The binder studied here covers a patch of helices and neighboring loops on formamidopyrimidine-DNA glycosylase, a DNA repair enzyme from Thermodesulfobacterium. This surface mixes charged side chains with exposed backbone and hydrophobic residues.

Target sequence: MPELPEVETIKQQLKKALTNQKLVEVKVLDPDFVKKISLEDLFSLKGEKLLDIKRKGKYLWFVFEKKNLLWHLGLTGGLILLNRCKTQINPKFLRLSLNFEKDTLGYFDIRKFGRIKVFDPKHLPKEISTLGKDALEIDQENFGFLLKNSSKPVKTLLLDQTKISGLGNIYVDEALFRAGIHPLKKASSLNKEELNRLYHTIKALLHRAIELRGSSVKDYIDAQGQKGRFQEEHLVYGKKGQICPICGETLQYIKVNQRGTTFCKNCQS

Starting nanobody: QLQLVESGGGLVQAGGSMRLSCAASRNIINYRVGWHRQAPGKQRELVAKIMGSTTNYADSVKGRFTISRDNTKNTVYLQMNSLKVEDTAVYYCAAWNYLAAEAYWGQGTQVTVSS

Predicted structure:
């Protein structure tokens, strides 16, 4: 599932390529994917110039002249500039294309869990209005306030998109390991030093992951059709039963609110 | 590039005491520093760690070993009391930079506890 670094990578690549182009055509390649949305709303974007692309949490936010388009990639969604792709792409799961004046944007989705919403910018959709502060943008004071006011396990709090948006299972497990914080530690019990360390760890982790174009664990690829590289720097995610790279202890596996969690019992307290 | 140099190892009689030192090439106040040991034929194990004012110990050394640091000397210490033959190992200092996600290791110092 794309998390903040993967979505930010796609946002930056698409913004650079598509800004100020008019949308010329919308092609529906899989009718089952689009039956959950208004096709008339989607087609209403034809002829509009794309002014900007924003990201909020795990959402892509396309800003057209009159309407906006919100896009969540779900588990297996990907957005690729088909005419700029550097690798050969299998079209089997291509669900939709947005044809701009100079570029063709293809949407691939194996599971079809991605969601699209066209909306009037005067009426912000609930998908955006209910999000907590963005994990890349939150400042240290608000981060500290958020954790101090929660009795939940720190992992559970960091996964709650209504409290802090953009973090998923990969980057929460990686952040907690690097910061040396146990995933079940009560968020309000983190002291000032631990809060400071976790905050800066999350920021450094997210920036590094964006620099390496995100993590390609299974299906994620960037807008140029290339795998991210941050999976090469994963220390704990998906590595249960392997050796901790810091202390040599066998990595442990537990469920935290039904989410698989890999951690080191010696390094995280 | 951080460099770590252990010292203070050697031969000691069971029941005795020894202090290991880990000198860092620069300020380590914001690093997690740990002492690890590896006995012949065994895997390396964490013995003690210090981050800020927080310390943690392996169960096998609790109450006998104390980790501390002197920030003015960029040095971390391991005070080892009531030594047992089972404490015989090469002791390594390691520092963890959580922002860069990098570990730095010293060369190790031998501790031998004779009965």

Every structure and outcome below comes from computation, with nothing measured in the lab. Residues are numbered sequentially along each chain, not by an antibody scheme. Each mutant is built on and compared with the baseline, the best design so far.

## Trp96Asp

Can aspartate stand in for tryptophan in the binder's CDR3 loop?

Prediction: Trp96Asp ranks far worse. Trp96 lies against the target's Arg178, Leu235 and Ile246 and hydrogen-bonds to the Arg178 backbone. With aspartate, no reliable binding arrangement emerges, plausibly because a small, charged group covers this largely nonpolar spot poorly.

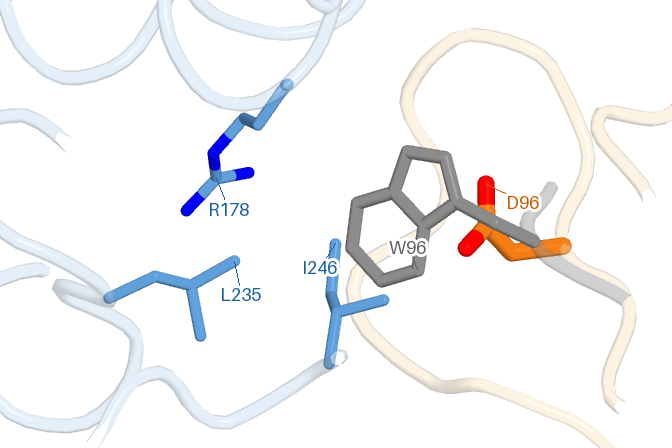
Trp96Asp laid onto the baseline's pose, with the old side chain gray, the new one orange, and target residues Arg178, Leu235 and Ile246 blue. Dashes in these pictures mark polar contacts in a single prediction; the text counts only contacts that most of the models share.

## Trp96Leu

What about leucine at the same position?

Prediction: Trp96Leu is expected to hurt badly, and the binder cannot be placed with confidence. Leucine is hydrophobic but lacks tryptophan's broad ring and hydrogen-bond donor, so greasiness alone seems insufficient.

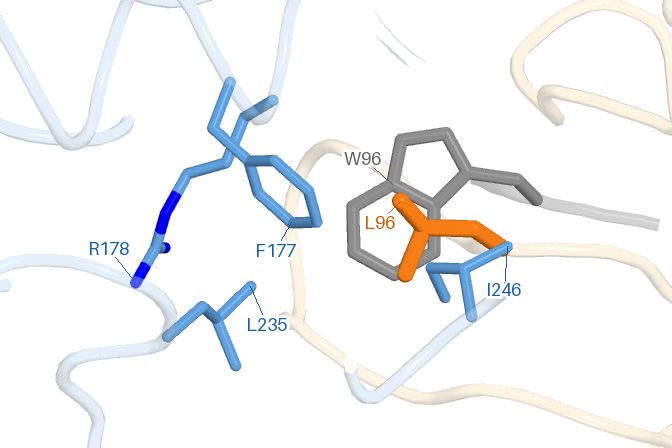
Trp96Leu beside the target's Phe177, Arg178, Leu235 and Ile246.

## Leu99Ile

Does moving a side-chain branch in CDR3 matter?

Prediction: Leu99Ile ranks about the same, so leucine stays. Isoleucine keeps the contact with target His200 and adds Ala204, while binder Ser53 gains a hydrogen bond to target Glu193. These extra contacts bring no clear advantage.

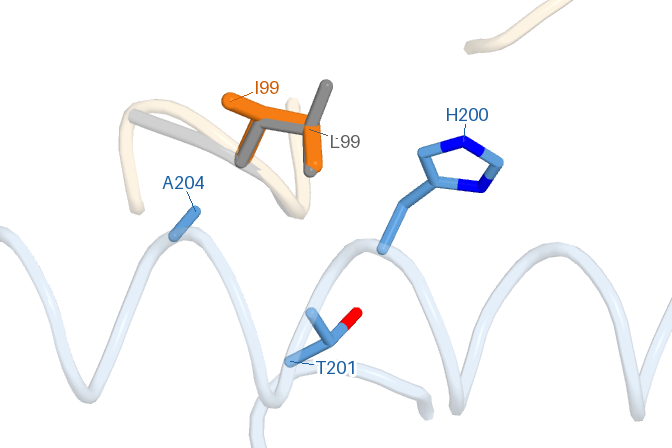
Leu99Ile with target residues His200, Thr201 and Ala204.

## Met51Lys

How does a positive charge fare in CDR2?

Prediction: Met51Lys is computed to be strongly unfavorable. Methionine rests against target Arg197, whereas the lysine mutant has no dependable pose. Repulsion between lysine and arginine is a likely reason.

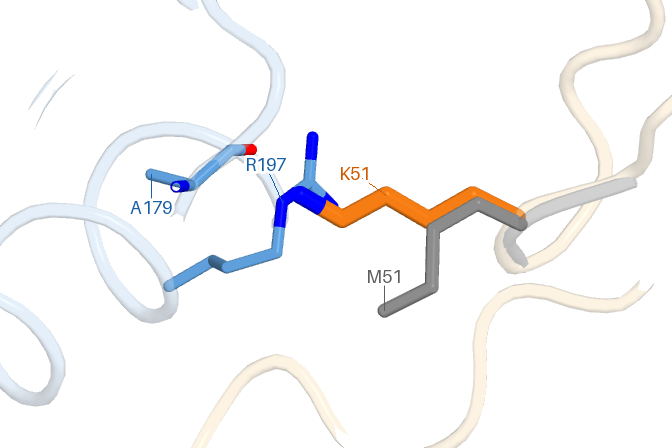
Met51Lys overlaid on the baseline's pose, near target Ala179 and Arg197.

## Met51Trp

What if that position carries a large aromatic ring?

Prediction: Met51Trp ranks far better and becomes the baseline. Tryptophan retains the contact with target Arg197 and extends to Ala179 and Gly180, small residues that probably let a flat ring settle close to the backbone. Binder Ser53 also gains its hydrogen bond to target Glu193, though that appeared with Leu99Ile without clear benefit.

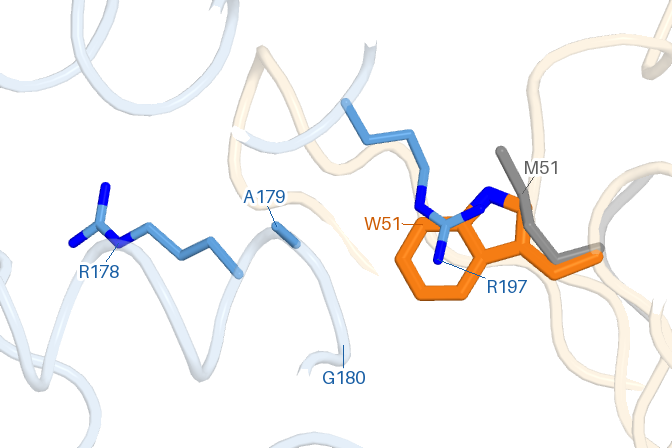
Met51Trp among the target's Arg178, Ala179, Gly180 and Arg197.

## Trp96Tyr

Can tyrosine do the job of the CDR3 tryptophan?

Prediction: Trp96Tyr leaves predicted affinity essentially unchanged, and Trp96 stays. Tyrosine preserves the hydrogen bond to the target's Arg178 backbone and the Ile246 contact, but loses packing against Arg178 and Leu235. An aromatic ring bearing a donor may be what counts.

Shifts elsewhere could also compensate. The binder's Arg32 and Ala103 now meet target Cys267 and Ile246, respectively, and its Lys49 hydrogen-bonds to target Ser269, although its His36 leaves target Cys247.

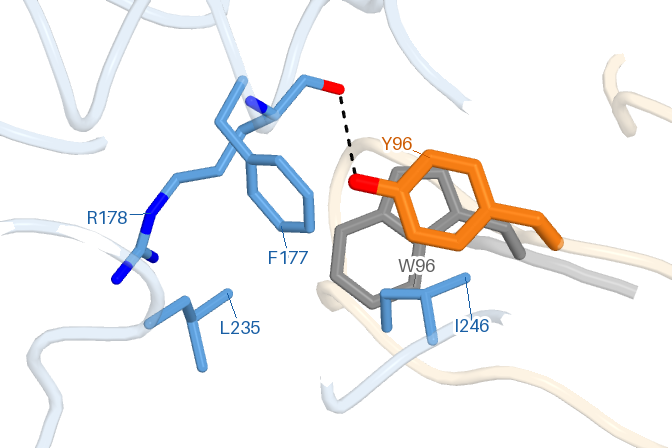
Trp96Tyr alongside target Phe177, Arg178, Leu235 and Ile246.

## Arg32Ile

What happens when a CDR1 arginine becomes shorter and nonpolar?

Prediction: Arg32Ile ranks much worse, with no trustworthy model of the complex. In the baseline, Arg32 only grazes target Ile246 and Cys267, although it hydrogen-bonds to the Cys267 backbone in the starting design. Such light contacts do not explain so large a loss.

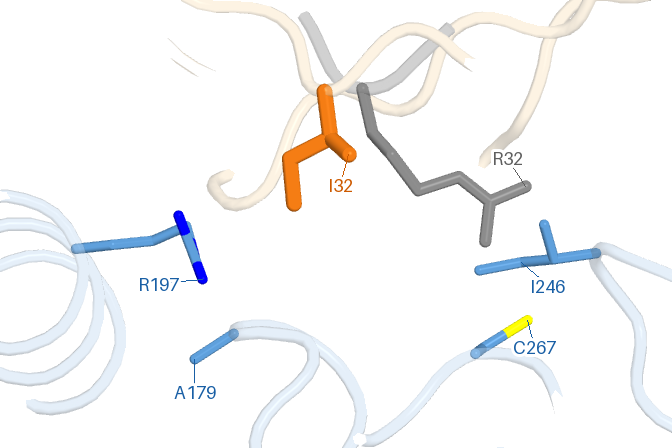
Arg32Ile with the target's Ala179, Arg197, Ile246 and Cys267.

## Lys49Phe and Thr54Asn

How do an aromatic and a polar replacement in CDR2 fare together?

Prediction: Lys49Phe with Thr54Asn is expected to help, and both enter the baseline. Lys49 hydrogen-bonds to the backbone of target Asn266 and Cys267, while phenylalanine merely brushes Asn266. Binder position 54 skims target Asn191 and Glu193 before and after. The contacts leave the gain unexplained, and neither replacement can take sole credit.

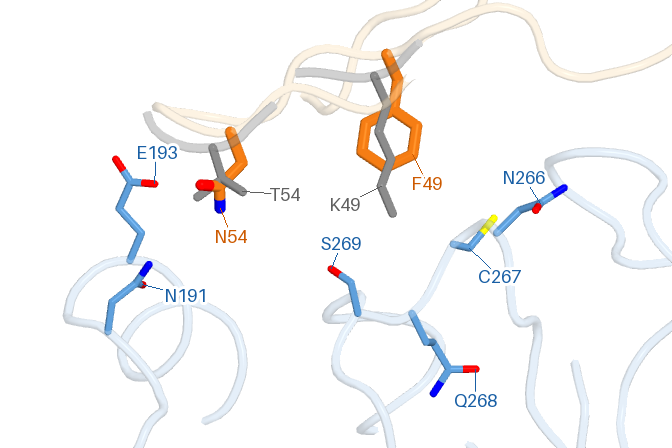
Lys49Phe and Thr54Asn with target residues including Asn191, Glu193, Asn266 and Cys267.

## Trp51Tyr

Does a smaller aromatic suit CDR2 position 51?

Prediction: Trp51Tyr is computed to be highly unfavorable. Tryptophan's fit across target Ala179, Gly180 and Arg197 gives way to an uncertain pose. Perhaps tyrosine can neither span the patch like tryptophan nor flex like methionine.

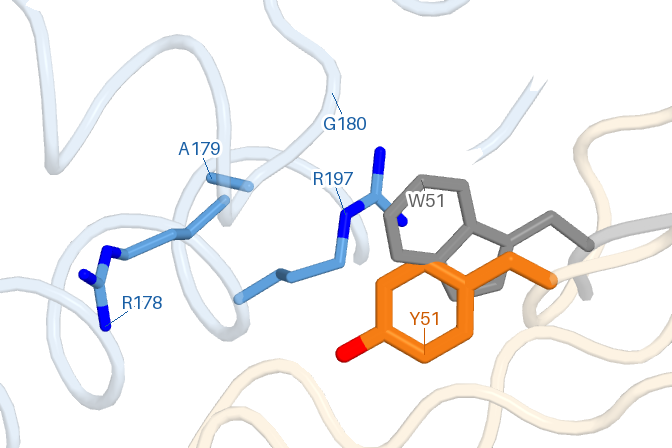
Trp51Tyr next to target Arg178, Ala179, Gly180 and Arg197.

## Trp96Lys

Can a long, flexible hydrogen-bond donor serve at CDR3 position 96?

Prediction: Trp96Lys ranks far below the baseline. No convincing pose replaces tryptophan's contacts with target Arg178, Leu235 and Ile246. Lysine probably suffers both from lacking a ring and from bringing positive charge near Arg178.

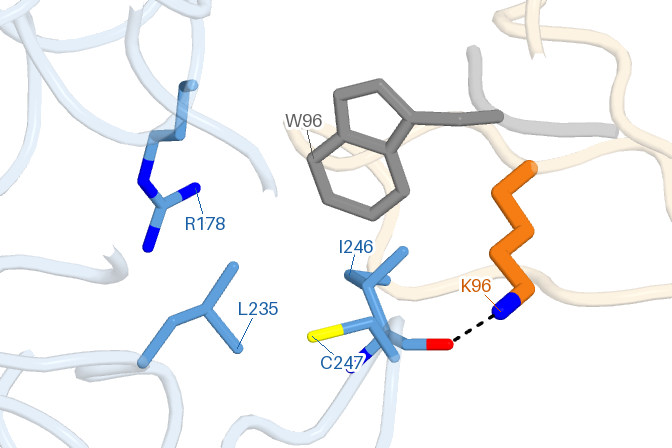
Trp96Lys near the target's Arg178, Leu235, Ile246 and Cys247.

## Trp51Met and Asn54Ser

What follows from restoring methionine in CDR2, with a serine nearby?

Prediction: With Trp51Met and Asn54Ser, predicted affinity is much lower. Methionine holds target Arg197 but gives up Ala179 and Gly180, and binder position 54 trades glancing contacts with target Asn191 and Glu193 for one with Glu194. Binder Phe49 gains contact with target Cys267, while binder Ala101 loses target Arg178. The earlier Met51Trp result suggests that losing the ring is the main cost.

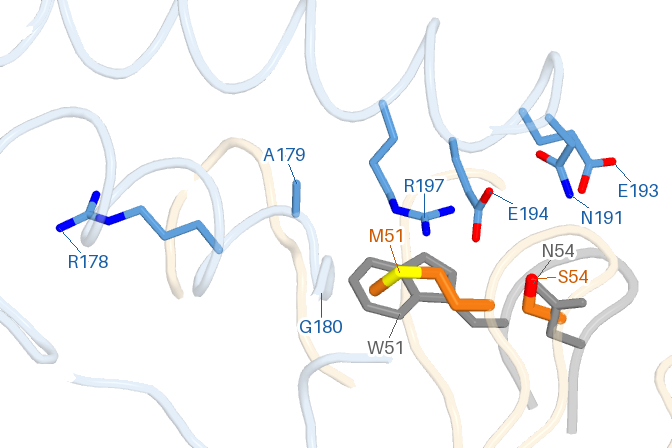
Trp51Met and Asn54Ser with target residues including Ala179, Gly180, Glu194 and Arg197.

## Tyr98Met

Can a flexible chain replace this CDR3 tyrosine?

Prediction: Tyr98Met is expected to hurt severely. Tyrosine leans on target Arg197, and with methionine the binder's placement becomes unreliable. A more rigid residue may be needed to keep the loop against the helix.

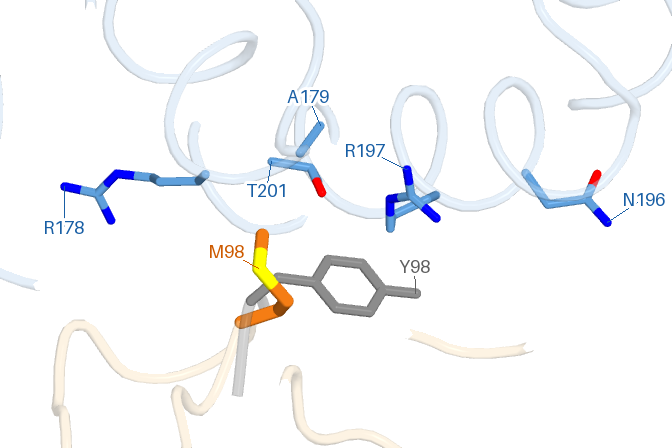
Tyr98Met amid target Arg178, Ala179, Asn196, Arg197 and Thr201.

## Asn54Thr and Tyr98Pro

What about proline there, with threonine back in CDR2?

Prediction: Asn54Thr with Tyr98Pro ranks level with the baseline, and neither is carried forward. Proline maintains the contact with target Arg197, while binder position 54 loses its faint touch on the target. Binder Leu99 adds target Thr201 and Ala204, and binder Ala101 loses target Arg178. Proline's stiffness may preserve a useful loop shape, though the pairing prevents a clean reading.

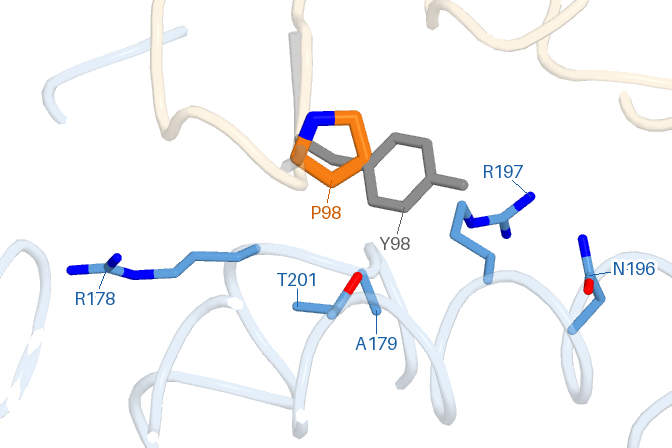
Tyr98Pro with target Arg178, Ala179, Asn196, Arg197 and Thr201.

## Ser53Tyr and Tyr98Trp

How does the interface respond to larger side chains in both CDR2 and CDR3?

Prediction: Ser53Tyr with Tyr98Trp ranks far worse. Tyr53 keeps the backbone hydrogen bond to target Glu193 but swaps serine's side-chain bond for packing. Trp98 reaches beyond target Arg197 to His200 and Thr201. The lost bond or the added bulk could be responsible, and neither replacement is tested alone.

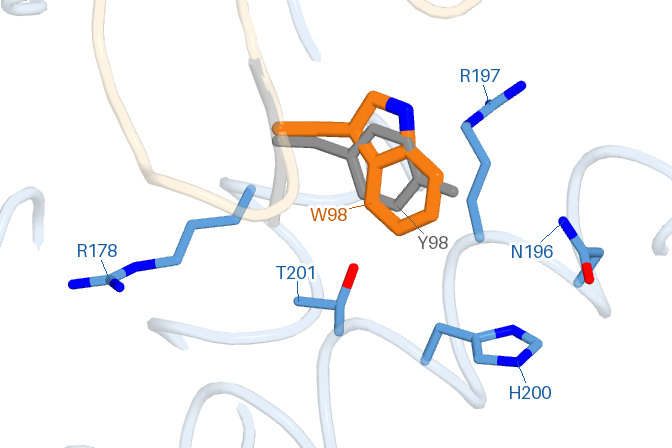
Tyr98Trp beside target Arg178, Asn196, Arg197, His200 and Thr201.

## What this target wants

The best design carries Met51Trp, Lys49Phe and Thr54Asn. It ranks far better than the start and has a confidently predicted interface.

Final sequence: QLQLVESGGGLVQAGGSMRLSCAASRNIINYRVGWHRQAPGKQRELVAFIWGSNTNYADSVKGRFTISRDNTKNTVYLQMNSLKVEDTAVYYCAAWNYLAAEAYWGQGTQVTVSS

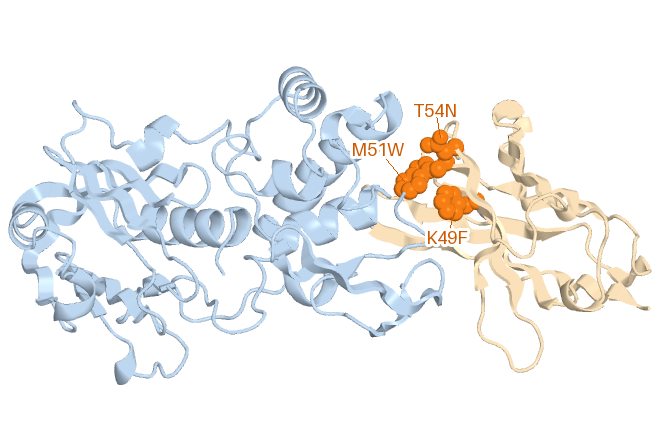
The final complex, with the target pale blue, the binder pale orange and side chains that differ from the start as orange spheres.

The predictions favor two aromatic anchors on the binder. Position 51 does best with tryptophan, spread over target Ala179, Gly180 and Arg197. Position 96 accepts tryptophan or tyrosine, both of which touch target Ile246 and hydrogen-bond to the Arg178 backbone.

Around these, the models favor keeping the binder's Arg32, its Ser53 bonded to target Glu193, and the Phe49 and Asn54 pair. Binder position 98 suits tyrosine, or possibly proline, against target Arg197, and position 99 takes leucine or isoleucine against target His200. Framework His36 and Leu46 add contact with target Cys247.

The predictions argue against lysine at either anchor, tyrosine at 51, aspartate or leucine at 96, isoleucine at 32, methionine at 98, and combining Tyr53 with Trp98.